# Mutating a minibinder against a Staphylothermus PPC domain

A lysine near the end of a target helix was the most distinctive residue of this site: in the starting model, the binder touched it with hydrophobic side chains and surrounded it with hydrogen bonds. The target was a PPC domain-containing protein from Staphylothermus, possibly represented here by just one domain, and the binder was a helical miniprotein of 64 residues. All structures were generated by computer, and all effects on binding were predicted from them rather than measured.

Target sequence: MFKLKNIHVFRIPSGEEIVSYINEYAEKHGIEAGMLSIIGSLENVEIGYYDRGLNKYVAKTFPGTYELVSGNGNISLKEGKPMAHIHVVIGDRNYNAHAGHLVKATVYVAEVVILEFEGDKKLVREHMGGDLWLWRTSEE

Starting binder: MITEQDFDDLAAEVERLPLSPEARKALLIEIRSRKQLYFGDPSTPEQIRAAYGRLRRAVRRALQ

Predicted complex (target, then binder):
Amino acid sequence: MFKLKNIHVFRIPSGEEIVSYINEYAEKHGIEAGMLSIIGSLENVEIGYYDRGLNKYVAKTFPGTYELVSGNGNISLKEGKPMAHIHVVIGDRNYNAHAGHLVKATVYVAEVVILEFEGDKKLVREHMGGDLWLWRTSEE
Amino acid sequence: MITEQDFDDLAAEVERLPLSPEARKALLIEIRSRKQLYFGDPSTPEQIRAAYGRLRRAVRRALQ
């Protein structure tokens, strides 16, 4: 069982890499489990898609500027360190959407909310083969 | 014992290292934003030392 702990509200400095900064923020504040929401504007966005046939992520780079229409994900421990897992929808200048697993991107604006959890057990990702690092299912 | 001055000194070092303009800009932003992150609120000496170590490794990787 998890309970809500701290609520973190912040902006990522322009020019930072969005995933690495969130991981640094989580490290600094001791966030081991949480939920996150992000909106903003990103540059040179790399988005992954999990190819089940290849058992790995296949990535595509979207050069230039995009609206970060939706960034949602979680924070959990991977090999003892906090790790953000984020899926995004980005919008281009023609209002087309592209979506998937956020690998990396440069921030122009990113407004972040993290709901930090605390609980009796750690929330941990375990290697399940290929590129998959998954939480264990409850009571299994 | 890592201080704010150590972060400032690292930024100054990056300014004079043989880096691409893109790598230099990215590292300077990272160093300055991490300084603000770790010194803007109380952090333990261990947290600060670890963050500084990660920055030094990032600089080394950018050199080759």

The binder's second helix lay across the site. Its Ile29 rested on target Gly15, Ser33 met target Pro13 and Glu16, and Arg34 formed salt bridges with target Glu16 and Glu24. Further along, Leu37 and Tyr38 touched the target's lysine, Lys28, while the following binder loop hydrogen-bonded to it through Asp41, Pro42 and Ser43. From the third helix, Gln47 reached the backbone of that lysine and Arg54 paired with target Glu24.

Each step mutated the running best, initially the starting binder, and was compared with it. All mutations were in the binder.

## Step 1: Leu37Lys

Leu37Lys made the modelled interaction much weaker. The leucine had nestled against target Glu24, Tyr25 and Lys28, whereas the variant could not be placed reliably on the target. Even charged residues offer nonpolar surface along their carbon stems, and a lysine here probably brought an unwelcome positive charge onto that surface, next to target Lys28.

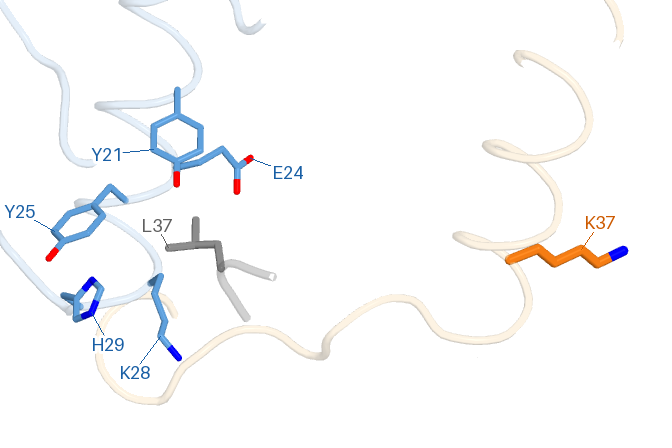
Leu37Lys overlaid on the earlier pose, with the old side chain in gray, the new one in orange and target Tyr21, Glu24, Tyr25, Lys28 and His29 in blue. Throughout, dashed lines are the polar contacts of just the one model drawn; only those that persist from model to model count as bonds in the text.

## Step 2: Leu37Trp

With Leu37Trp, predicted affinity was far lower, and no dependable binding arrangement emerged. Tryptophan is largely hydrophobic, but its double ring is much bigger than leucine. The space beside target Tyr25 and Lys28 may have been too small for it.

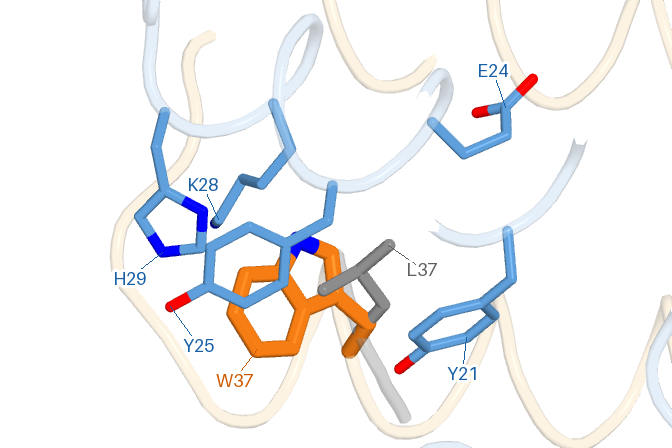
Leu37Trp superimposed on the earlier pose, near target Glu24, Tyr25 and Lys28.

## Step 3: Arg34Lys/Leu37Trp/Arg54His

The modelled interface deteriorated sharply with Arg34Lys/Leu37Trp/Arg54His, and the binder's position became uncertain. Both arginines had formed salt bridges with target Glu24. Lysine keeps the charge with less hydrogen-bonding capacity, while histidine is shorter and mostly neutral. Because Leu37Trp had been very damaging alone, this step revealed little about the arginines.

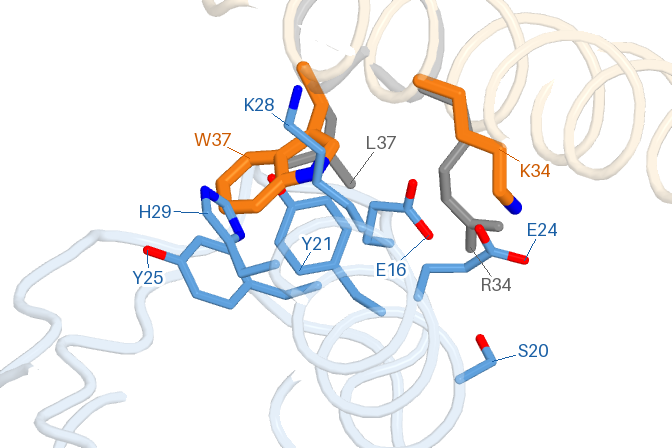
Leu37Trp and Arg34Lys laid over the earlier pose, with target Glu16, Glu24, Tyr25 and Lys28.

## Step 4: Arg60Ala

Arg60Ala left predicted affinity essentially unchanged. Neither side chain at this third-helix position made lasting contact with the target, which probably explains the indifference. A backbone hydrogen bond appeared between binder Leu37 and target Lys28 without evident benefit, and the mutation was not kept.

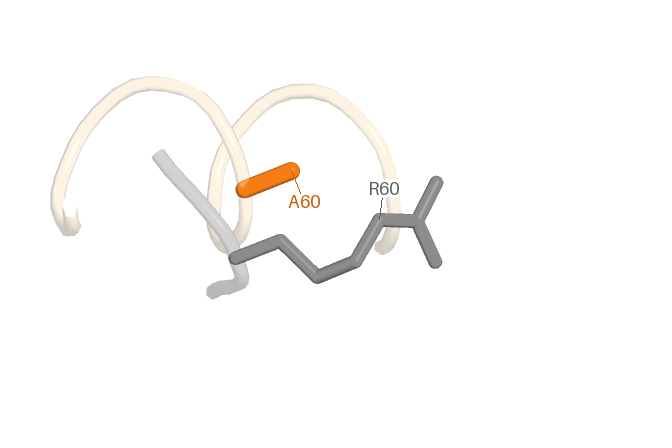
Arg60Ala, with no target residue near enough to be drawn.

## Step 5: Leu37Phe

The modelled interaction became far weaker with Leu37Phe. Leucine's fit against target Glu24, Tyr25 and Lys28 gave way to an uncertain placement. An aromatic ring can look attractive beside a tyrosine, but a flat, rigid side chain apparently could not stand in for a compact, branched one.

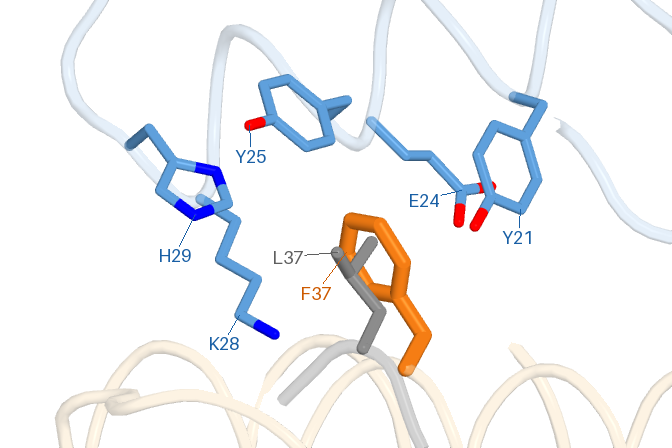
Leu37Phe among target Tyr21, Glu24, Tyr25, Lys28 and His29.

## Step 6: Glu30Asp

Glu30Asp lowered predicted affinity greatly. This second-helix glutamate had only grazed target Glu16, yet the aspartate variant had no well-defined docking position. So faint a contact does not explain so large a loss, although shortening the side chain may have held its negative charge in a less favorable spot.

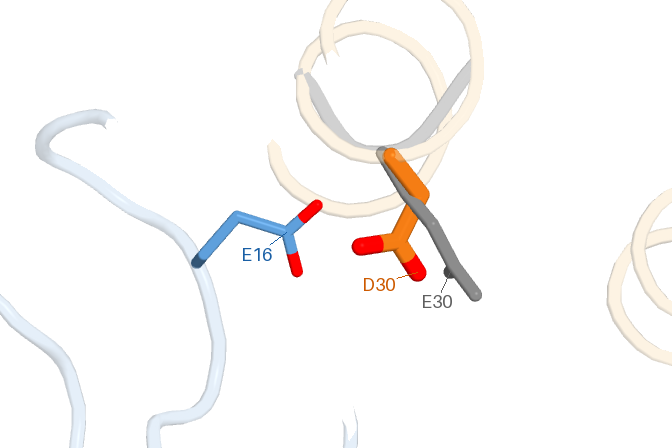
Glu30Asp overlaid on the earlier pose, beside target Glu16.

## Step 7: Leu37Ala

Under Leu37Ala, the modelled interface deteriorated severely, leaving no trustworthy bound structure. Alanine's methyl group presumably could not cover the surface that leucine had occupied on target Glu24, Tyr25 and Lys28. Together with the aromatic variants, this suggested a narrow window of acceptable size.

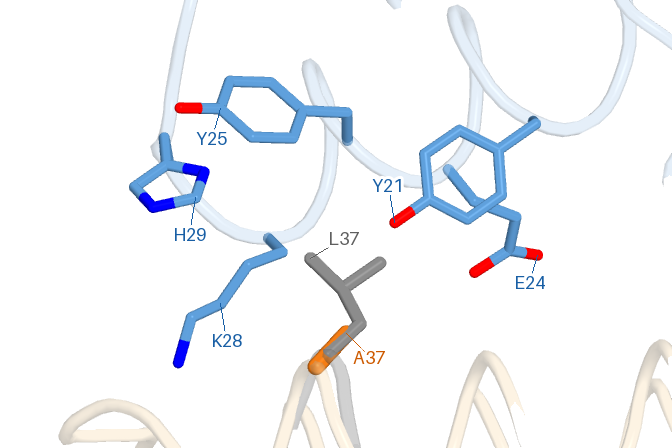
Leu37Ala set on the earlier pose, facing target Glu24, Tyr25 and Lys28.

## Step 8: Glu30Arg

Glu30Arg made the modelled interaction much stronger and gave a new running best. Where glutamate had brushed target Glu16, arginine lightly touched target Glu16 and Glu17, without a steady salt bridge. The likeliest reason was electrostatic: charges act at a distance, so reversing one near an acidic patch can turn repulsion into attraction. Binder Leu37 also gained a backbone hydrogen bond to target Lys28, but the same bond had brought no gain in step 4.

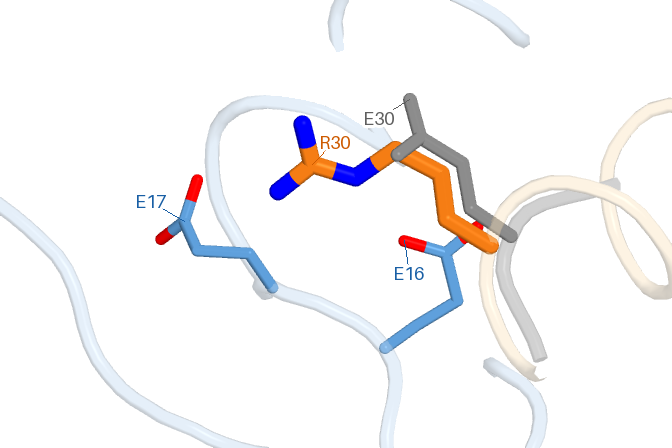
Glu30Arg next to target Glu16 and Glu17.

## Step 9: Arg34Lys/Leu37Lys/Pro42Asp

Predicted affinity was much lower when Arg34Lys/Leu37Lys/Pro42Asp was added to the Arg30 design, and the complex could not be modelled with certainty. In the running best, Arg34 had bonded to target Glu16, Ser20 and Glu24, Leu37 had extended its reach to target Tyr21, and the Pro42 backbone had engaged target Lys28. Given step 1, Leu37Lys alone might account for the loss.

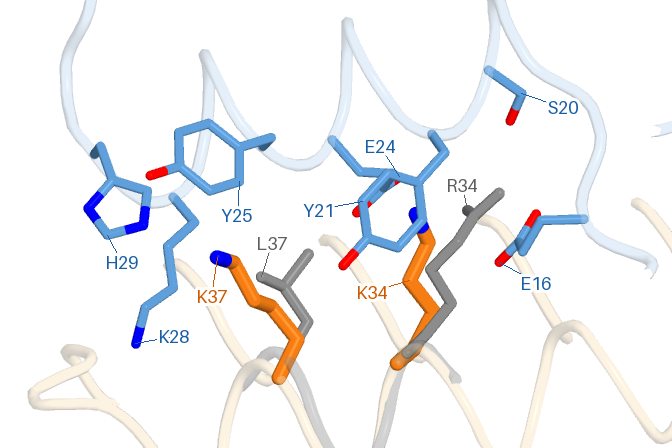
Leu37Lys and Arg34Lys superimposed on the earlier pose, with target Glu16, Ser20, Tyr21, Glu24 and Lys28.

## Step 10: Ala51Arg

Ala51Arg caused the modelled interface to deteriorate drastically. The alanine, in the third helix, had just skimmed target Glu24, and the arginine variant found no convincing placement. A positive charge might seem suited to a nearby glutamate, but the long side chain may have crowded a spot already served by binder Arg34, Tyr38 and Arg54.

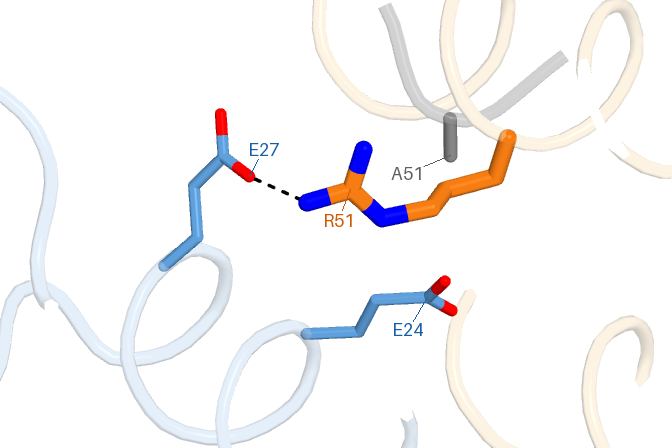
Ala51Arg with target Glu24 and Glu27.

## Step 11: Ser33Met

A far weaker modelled interaction followed Ser33Met. Serine had fitted against target Pro13 and Glu16 and hydrogen-bonded to the latter; with methionine, the binding geometry was unresolved. Methionine has no hydroxyl and needs more room, so a missing bond, crowding against the target loop, or both could be responsible.

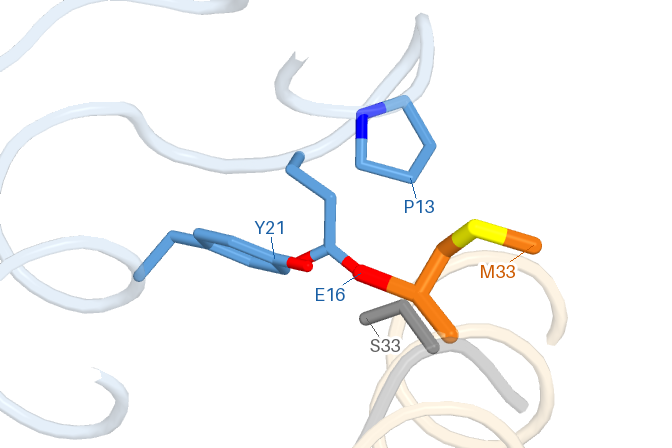
Ser33Met beside target Pro13, Glu16 and Tyr21.

## Step 12: Ser43Thr

With Ser43Thr, predicted affinity was much lower. Serine had hydrogen-bonded to target Lys28, which threonine hardly reached, and binder Asp41 and Pro42 lost their backbone bonds to that lysine too. A new bond from binder Gln47 to the backbone of target Glu27 did not compensate. Threonine keeps the hydroxyl, so its extra methyl group probably disturbed the shape or seating of the loop.

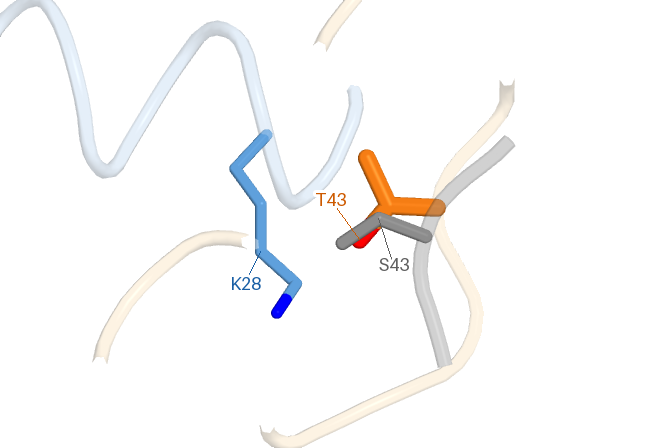
Ser43Thr and target Lys28.

## Step 13: Leu37Met/Tyr38Phe/Pro42Lys

Leu37Met/Tyr38Phe/Pro42Lys weakened the modelled interaction greatly and left the new contacts unknown. Phenylalanine lacks the hydroxyl with which Tyr38 could bond to target Glu24, and methionine is more flexible than the leucine that had lain against target Tyr25. Replacing proline with lysine may also have loosened the loop and repelled target Lys28. These effects could not be separated.

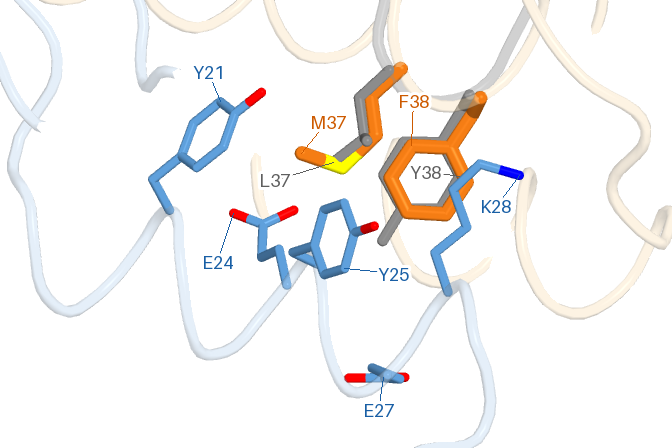
Leu37Met and Tyr38Phe with target Tyr21, Glu24, Tyr25, Glu27 and Lys28.

## Step 14: Tyr38Trp

Predicted affinity was lower with Tyr38Trp. Tryptophan kept a hydrogen bond to target Glu24 but lost tyrosine's bond to that residue's backbone, and its ring leaned on target Glu27 and Lys28 instead of Glu24 and Lys28. It also made a backbone hydrogen bond with the lysine.

Elsewhere, binder Arg34 gained contact with target Tyr21, and Arg54 a salt bridge with target Glu27. However, binder Leu37, Pro42 and Gln47 all lost hydrogen bonds to target Lys28. The larger ring seemed to shift the interface at a net cost.

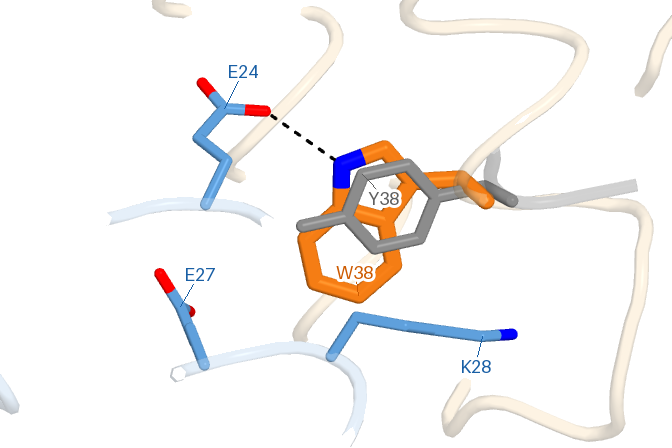
Tyr38Trp against target Glu24, Glu27 and Lys28.

## Step 15: Asp41Ser

The modelled interface improved with Asp41Ser, which joined Glu30Arg in the running best. Aspartate had made a backbone hydrogen bond and a salt bridge with target Lys28. Serine preserved the first and replaced the second with a hydrogen bond. An exposed salt bridge is not always worth more than a neutral bond: serine may have fitted the loop better, or cost less to strip of water.

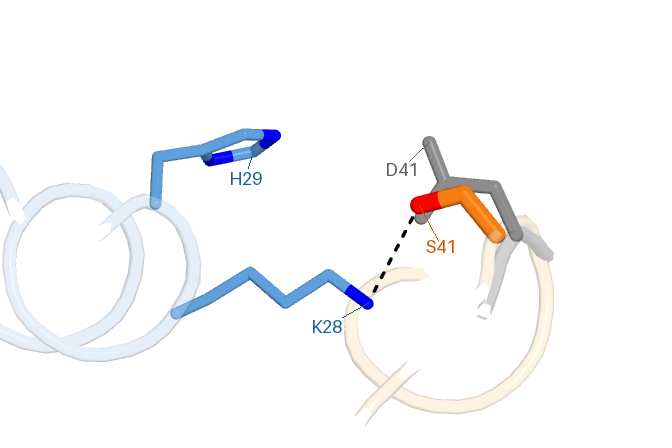
Asp41Ser near target Lys28 and His29.

## Step 16: Ile2Val/Gln36Glu/Ala51Val

Predicted affinity was higher with Ile2Val/Gln36Glu/Ala51Val, and all three mutations were carried forward. Binder positions 2, near the N-terminus, and 36, in the second helix, had no persistent target contact before or after. Val51, like alanine, only grazed target Glu24. Binder Tyr38 gained packing against that glutamate, while Gln47 lost a backbone bond with target Glu27 that had appeared in step 15. Val51 might have steadied the tyrosine, but no single mutation could be credited.

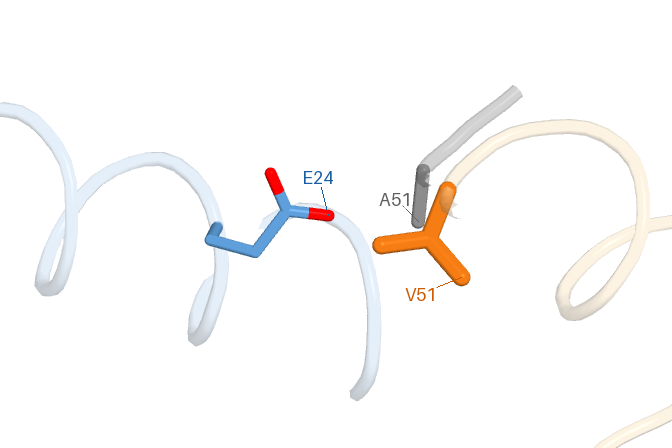
Ala51Val beside target Glu24.

## Step 17: Ile29Ser

Ile29Ser left the modelled interaction much weaker. Isoleucine had covered target Gly15 and Glu16, which serine scarcely reached. Binder Ser33 also lost contact with target Pro13, and Leu37 with target Tyr21. Glycine leaves its backbone exposed, and a bulky hydrophobic partner there probably helped to seat the whole second helix.

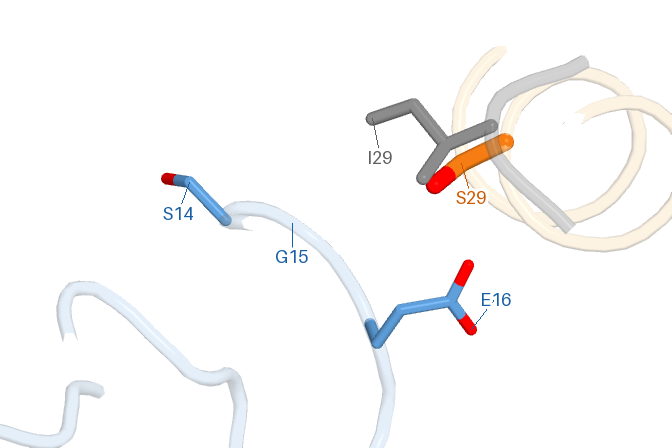
Ile29Ser opposite target Ser14, Gly15 and Glu16.

## Step 18: Arg30Gln/Tyr38Gln/Pro42Ala

With Arg30Gln/Tyr38Gln/Pro42Ala, the modelled interface deteriorated steeply and no credible bound arrangement remained. The mutations removed the positive charge near target Glu16, the ring lying against target Glu24 and Lys28, and a conformational restraint in the binder loop. Each plausibly mattered, but their shares were unknown.

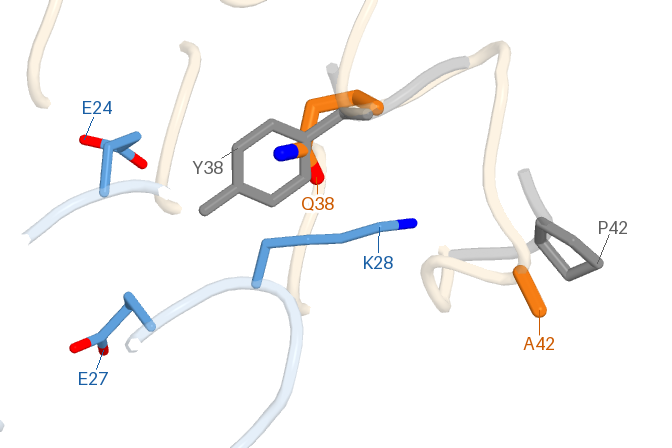
Tyr38Gln and Pro42Ala overlaid on the earlier pose, with target Glu24, Glu27 and Lys28.

## The overall best: Ile2Val/Glu30Arg/Gln36Glu/Asp41Ser/Ala51Val

The best design combined the mutations of steps 8, 15 and 16. Its predicted affinity was far higher than that of the starting binder, and its interface was modelled with confidence.

Final binder: MVTEQDFDDLAAEVERLPLSPEARKALLIRIRSRKELYFGSPSTPEQIRAVYGRLRRAVRRALQ

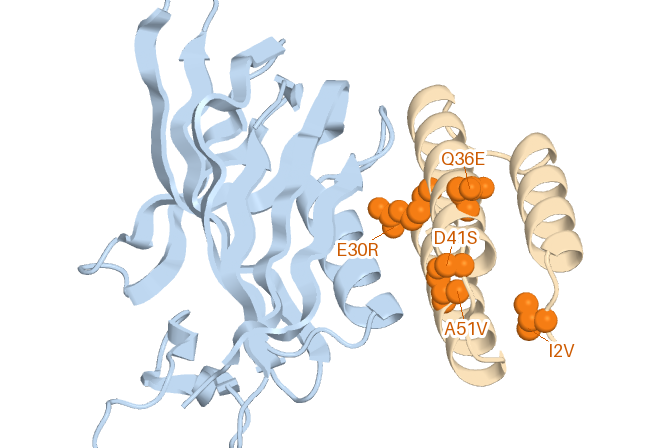
The whole final complex, with the target in pale blue, the binder in pale orange and the side chains that differ from the start as orange spheres.

## What this target wants from a binder

The predictions favored a closely fitted second helix: hydrophobic Ile29 over target Gly15, small, hydrogen-bonding Ser33 at target Pro13 and Glu16, and Leu37 against target Tyr21, Glu24, Tyr25 and Lys28. At binder position 38, they preferred tyrosine to tryptophan.

Near the target's glutamates, they favored positive charge where there was room, most clearly arginine at binder position 30. Binder Arg34 and Arg54 supplied the salt bridges, though neither was mutated alone. Around target Lys28, the preferred loop had serines at positions 41 and 43, supported by the Pro42 backbone and Gln47.

The models disfavored lysine, alanine or aromatic rings at binder position 37, acids at 30, serine at 29, methionine at 33, threonine at 43 and arginine at 51. Overall, they favored keeping the tightly fitted side chains and adjusting charge and polar contacts around them.